Target, Coil containing protein: MNIDKVETQTEHQEEMSALISANRMNESVDEFLAGLKVENEWNGEGLPPVGAIYTLDPNHDVELLCKYSSKYVVIGEMLPKERYNGVEVVIDTFAQRDRVFRKPETPQQREERERLECIKKMYIDGNVDGSKSDLLVFSIEGILANLYDAGYRKGVK

Starting binder: MMSAEEEVREFVKKYPELAERFKKLLELAKLMKEGDPDAREKFIILFAEILEIMYEKGLGEEAVEEFKRLARLLSGNPKFKILFFNN

All structures and effects here are computed rather than measured, and come from comparing predicted interfaces.

## Step 1

What does R40→L + E49→T + Y55→I + E56→L do to the starting binder?

Prediction: The modelled interaction gets much weaker, and no reliable pose emerges. In the parent sequence, the best design so far, all four lie on helix 3. R40 forms a salt bridge with target E88, Y55 hydrogen-bonds to target D92, and E56 to target Y72, while E49 only grazes target Y68. The replacements cannot make those three bonds, a plausible cause, though no single mutation can be blamed.

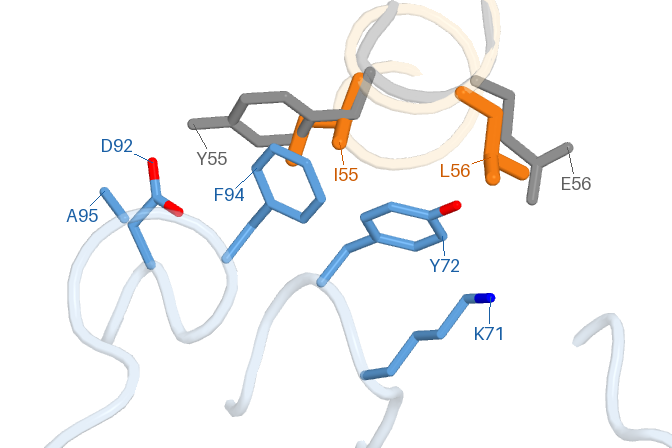
Y55→I and E56→L placed on the parent's pose near target Y72, D92 and F94, with old side chains gray, new ones orange and target residues blue. These views use one predicted model apiece and draw its polar contacts as dashes; the description keeps to bonds found in a majority of the models.

## Step 2

How does the binder respond to F85→E in its C-terminal loop?

Prediction: Predicted affinity holds level, so F85 stays. The phenylalanine rests on target V89 and I91 and makes backbone hydrogen bonds to V90 and Q96. Glutamate keeps no consistent contact, and the contacts do not explain why this costs so little.

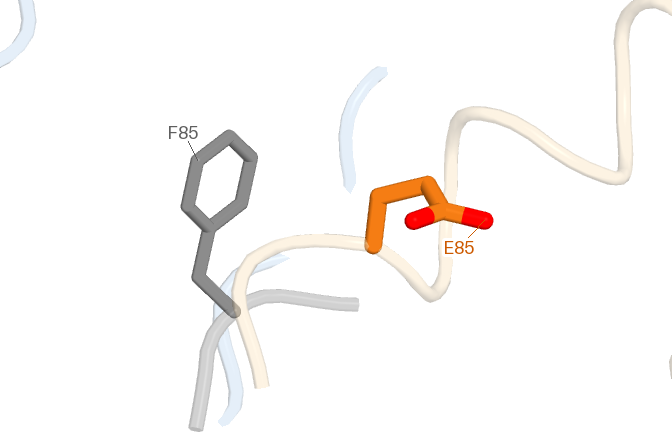
F85→E, with the old binder overlaid on the new pose.

## Step 3

What follows from reversing a charge on the binder's strand with K81→E?

Prediction: The modelled interface is about as good, and K81 is retained. Either residue pairs with target G86 and E88 through backbone hydrogen bonds, which probably explains the tolerance. Binder E56 loses its hydrogen bond to target Y72 at no evident cost.

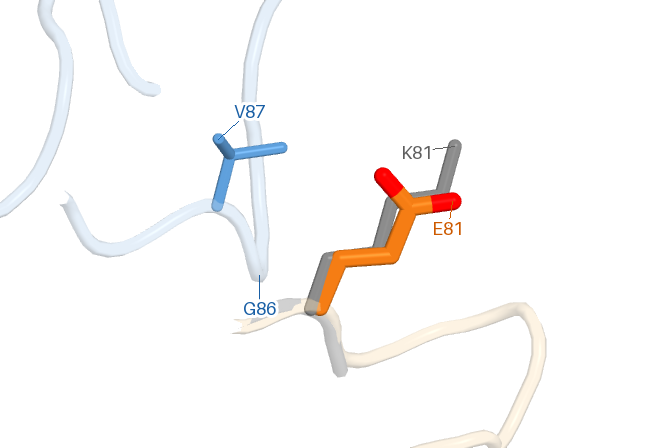
K81→E beside target G86 and V87.

## Step 4

Does N86→Y + N87→Q at the binder's tip change anything?

Prediction: The modelled interaction is essentially unchanged, and neither mutation is kept. Position 86 only brushes target Q96 before and after. The longer Q87 settles against that same residue, apparently too peripheral a gain to matter.

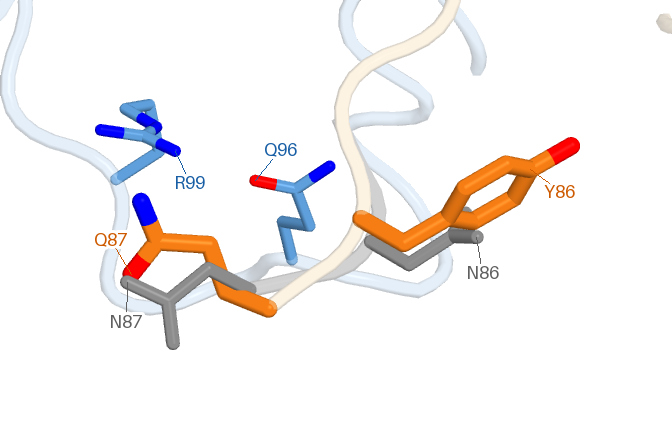
N86→Y and N87→Q near target Q96 and R99.

## Step 5

What happens when E56→D shortens an acid on helix 3?

Prediction: Predicted affinity stays about the same, and the parent sequence stands. Aspartate lies against target Y72 and hydrogen-bonds to it just as glutamate does, so either length seems to serve.

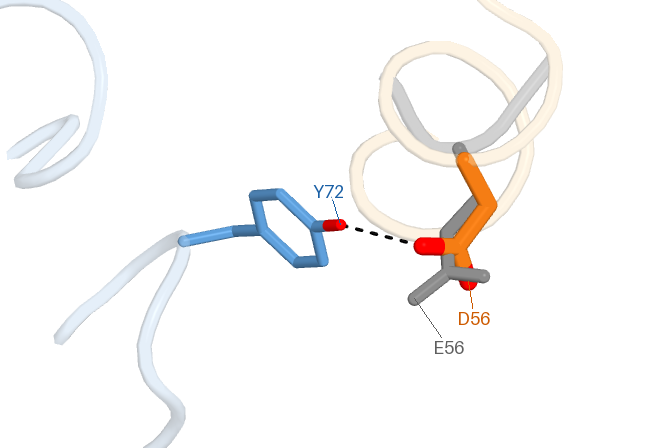
E56→D beside target Y72.

## Step 6

What is the effect of A48→S, in the middle of helix 3?

Prediction: The variant is a far poorer predicted binder, with no dependable pose. Binder A48 sits against target Y68. Serine adds only a hydroxyl, which suggests that this spot is too cramped for it or too nonpolar to satisfy it.

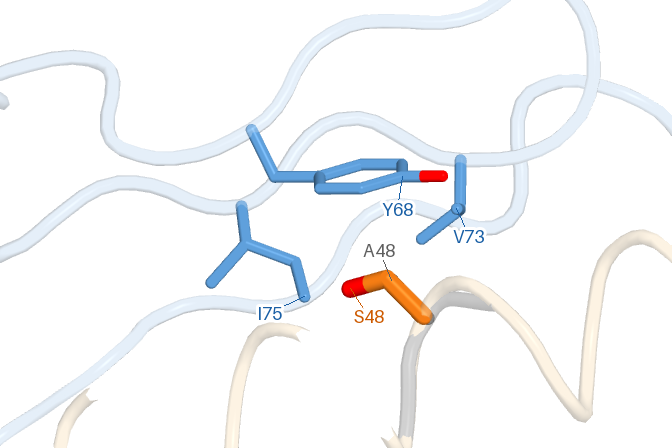
A48→S placed on the parent's pose near target Y68, V73 and I75.

## Step 7

How does helix 3 fare with E41→T + F47→Y + A48→I + E52→I?

Prediction: The modelled interface deteriorates sharply, and the binder cannot be placed with confidence. The mutations remove E41's salt bridge to target K67 and E52's hydrogen bonds to target Y68 and S70. They also add a hydroxyl to F47, which lies on the nonpolar target residues I75 and V90, and enlarge A48. Any of these could contribute.

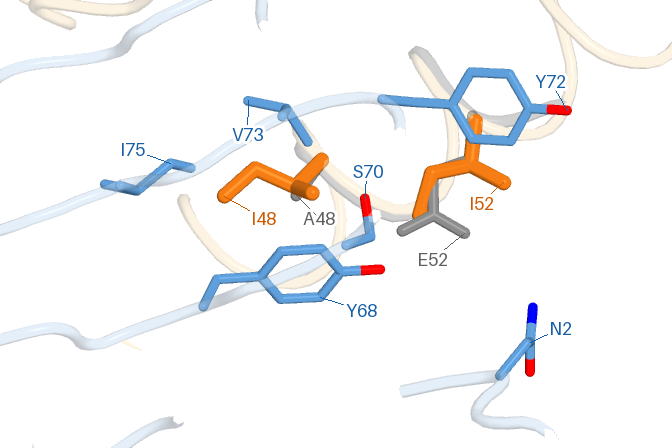
A48→I and E52→I placed on the parent's pose near target Y68, S70, Y72 and V73.

## Step 8

What comes of L51→H + E52→I + F84→M + F85→L?

Prediction: Predicted affinity falls steeply, leaving no trustworthy pose. A polar histidine replaces the leucine against target V73, and position 52 again loses its hydrogen-bonding group. The binder also gives up the rings that rest on target V89, V90 and I91. These effects cannot be separated.

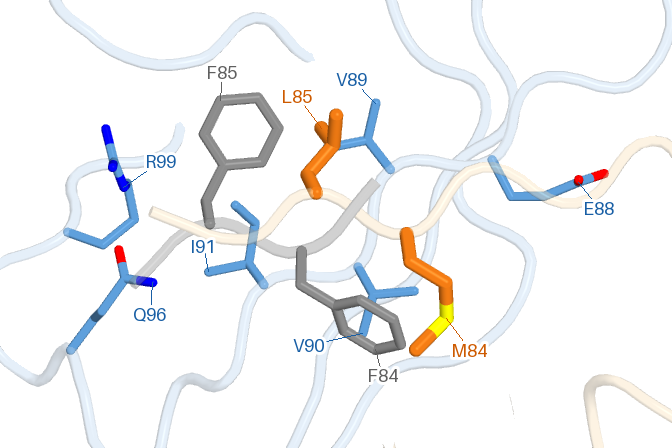
F84→M and F85→L placed on the parent's pose near target V89, V90 and I91.

## Step 9

Do the conservative mutations E49→D + F80→Y make a difference?

Prediction: The variant is a comparable predicted binder and is not adopted. Before and after, binder position 49 only skims target Y68, and loop position 80 skims target G86, so little seems to be at stake. Binder E56's hydrogen bond to target Y72 again disappears.

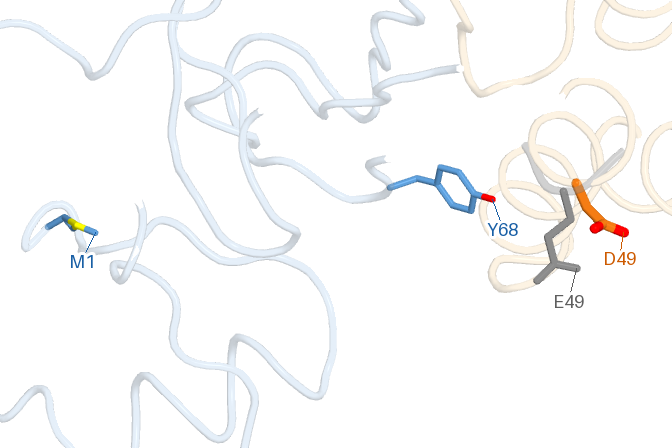
E49→D near target M1 and Y68.

## Step 10

What if A48→Y puts an aromatic ring opposite target Y68?

Prediction: The modelled interaction gets far weaker, and no convincing pose is found. Aromatic rings can stack, but there is probably no room where the alanine's methyl group meets the target. Together with the serine result, this points to a tight size limit.

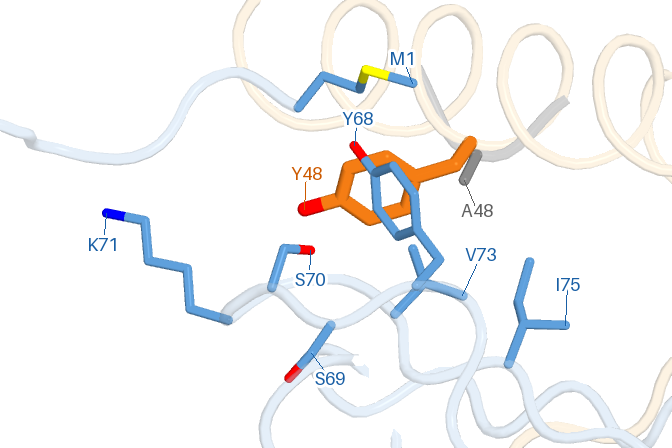
A48→Y placed on the parent's pose near target Y68, S70, V73 and I75.

## Step 11

What does Y55→H + L83→N do to the helix and strand contacts?

Prediction: Predicted affinity barely moves, and the parent sequence remains. Histidine, another polar ring, reproduces the tyrosine's packing on target Y72, D92 and F94 and its hydrogen bond to D92. Binder N83 gives up the contact with target V87 and the backbone pairing with E88, but still pairs with V90. A few packing contacts elsewhere also lapse.

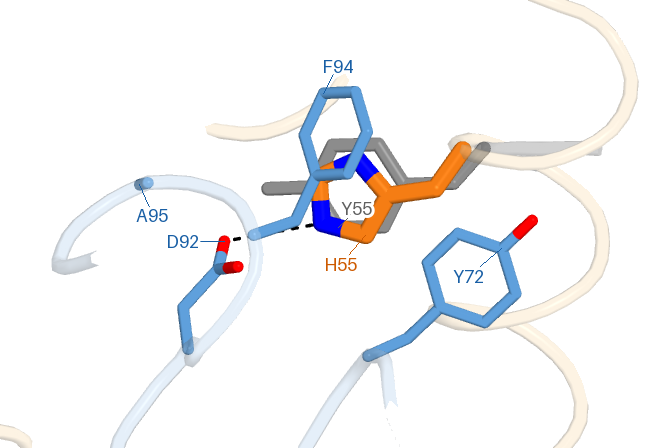
Y55→H among target Y72, D92 and F94.

## Step 12

How does Y55→K + F84→M compare with the parent sequence?

Prediction: It is a poorer predicted binder. Binder K55 forms a salt bridge with target D92 and still touches Y72, but no longer packs on D92 or F94. Binder M84 contacts target V90 as phenylalanine does. Losing the ring at 55 is the likelier cause, though neither mutation is tested alone.

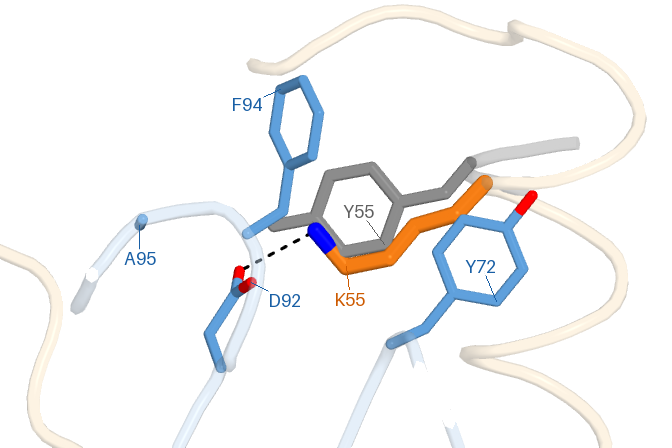
Y55→K near target Y72, D92 and F94.

## Step 13

What is the result of L83→E on the binder's strand?

Prediction: The modelled interaction is no stronger or weaker to speak of, and L83 stays. Like asparagine, glutamate loses the contact with target V87 and the pairing with E88 while keeping the backbone bond to V90. The leucine side chain therefore looks dispensable.

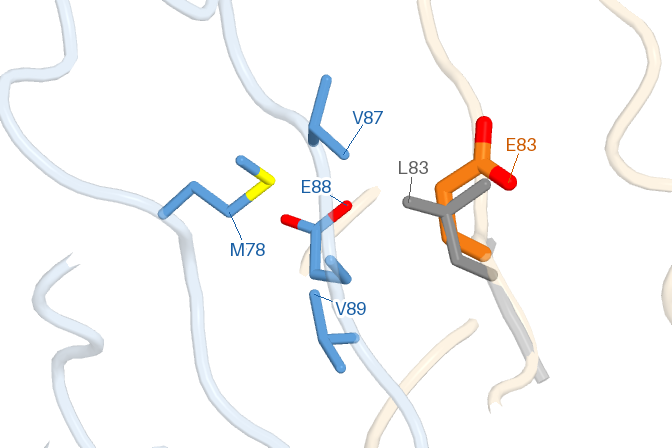
L83→E near target V87, E88 and V89.

## Step 14

What happens when I45→V + L51→V trims two nonpolar residues on helix 3?

Prediction: The modelled interface improves, and this variant becomes the parent sequence. Binder I45 packs on target Y68 and L51 on target V73, whereas the valines barely reach them. Meanwhile E61, on the binder's helix 4, gains contact with target A95. Smaller side chains may let the binder settle differently, but the contacts do not clearly explain the gain.

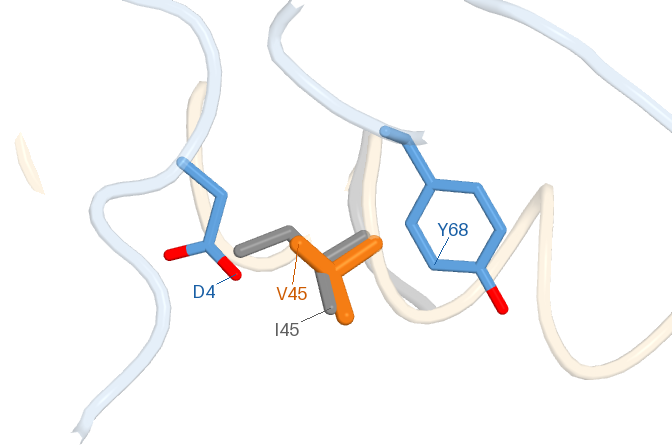
I45→V near target D4 and Y68, with the old binder overlaid on the new pose.

## Step 15

How does this parent sequence take K68→L + F85→E?

Prediction: Predicted affinity falls, so both mutations are dropped. The pose shifts, and position 68 on binder helix 4 loses its salt bridge to target D92. Binder E85 gains one with target R99 but loses the backbone bonds to V90 and Q96 and the packing on L56, V89 and I91. Since F85→E alone is neutral in step 2, K68→L is the likelier cause, although the parent differs.

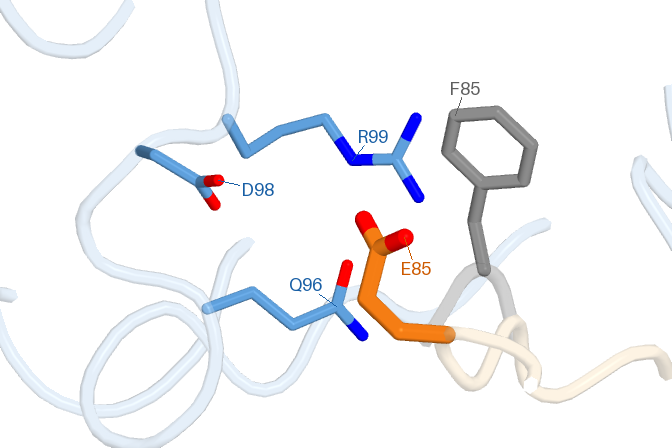
F85→E near target Q96, D98 and R99, with the old binder overlaid on the new pose.

## Step 16

What does shortening another helix 3 acid, E52→D, do?

Prediction: The modelled interaction gets stronger, and D52 is carried forward. Aspartate keeps both hydrogen bonds, to target Y68 and S70, and still packs on Y72, though no longer on Y68. Binder E49 now rests on target Y68 and V51 on target V73, while F47 loses contact with target I75. The shorter acid may draw this part of the helix closer.

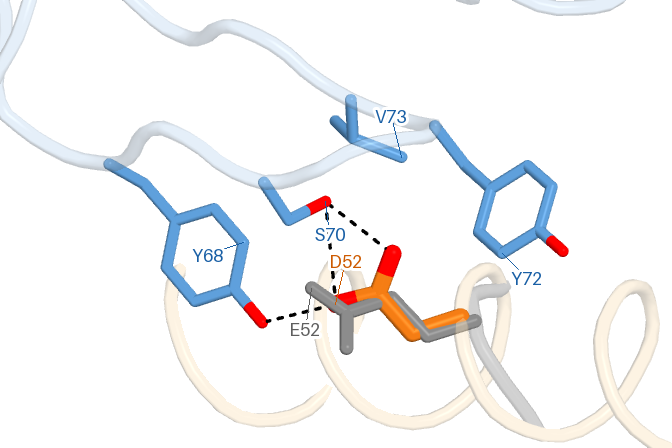
E52→D among target Y68, S70, Y72 and V73.

## Step 17

What is the outcome of A48→G + E49→Q + I82→F + F85→E?

Prediction: The variant is a better predicted binder and becomes the parent sequence. G48 makes only light contact with target Y68, consistent with a spot that has little room. Q49 adds a hydrogen bond to target S28, and F82 packs on target E88 and V90, which isoleucine hardly reaches. This time E85 forms the salt bridge with target R99 while also pairing with V90 and packing on V89 and I91.

Elsewhere, binder R21 and K24 gain contact with target M25, and binder K42 with target V29. The broader interface may explain the improvement, but no one mutation can take the credit.

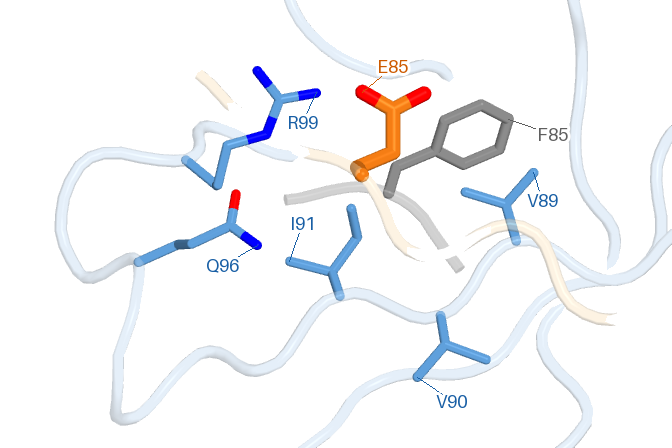
F85→E near target V89, V90, I91, Q96 and R99, with the old binder overlaid on the new pose.

## Step 18

Where does R21→Y + I44→L + Y55→L + F82→Y leave the binder?

Prediction: The modelled interface deteriorates greatly, and the parent sequence is kept. Y21, on helix 2, loses touch with target M25, and L44 trades target I75 for K67. L55 still packs on target Y72 and F94 but cannot hydrogen-bond to D92, and Y82 only grazes target E88 and V90. Binder Q49's bond to target S28 also goes. The damage may well be cumulative.

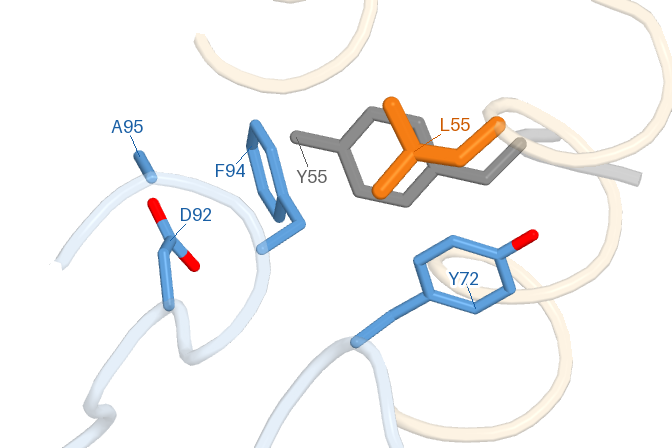
Y55→L near target Y72, D92 and F94.

## What the predictions favor

The best design comes from step 17 and carries I45→V + A48→G + E49→Q + L51→V + E52→D + I82→F + F85→E. It is a far better predicted binder than the starting sequence, with a confidently modelled interface.

Final binder: MMSAEEEVREFVKKYPELAERFKKLLELAKLMKEGDPDAREKFIVLFGQIVDIMYEKGLGEEAVEEFKRLARLLSGNPKFKFLFENN

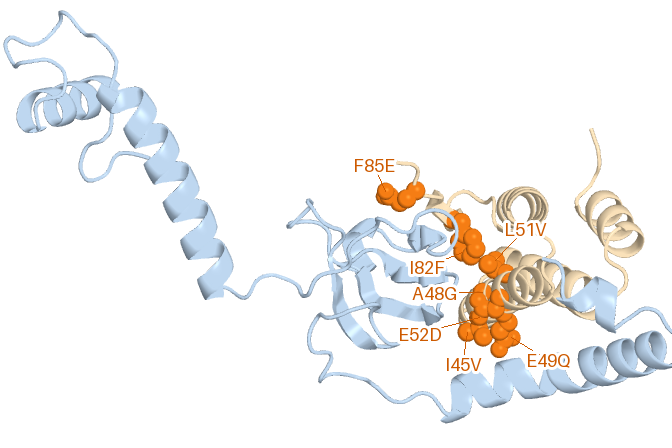
The final complex, with the target pale blue, the binder pale orange and side chains that differ from the start as orange spheres.

The predictions favor a binder helix lying close against target Y68, Y72, V73 and I75. Binder position 48 should be alanine or glycine, and 52 a hydrogen-bonding acid, preferably aspartate. Position 55 suits a polar ring, tyrosine or histidine, that packs on target Y72 and F94 and bonds to D92. Nonpolar residues at 44, 45, 47 and 51 complete this face, with valines at 45 and 51 favored as a pair.

Alongside, binder residues 81 to 85 pair with target G86 to V90 through the backbone. The side chains at 81 and 83 tolerate change, while the best design has phenylalanine at 82 and 84. It also keeps salt bridges from binder R40, E41, K68 and E85 to target E88, K67, D92 and R99 respectively, and reaches the target helix through contacts such as binder Q49 with target S28.

The clearest thing to avoid is anything larger than alanine at binder position 48. Isoleucine at 52, a non-aromatic residue at 55 and leucine at 68 also appear only in poorer predicted binders, though always alongside other mutations.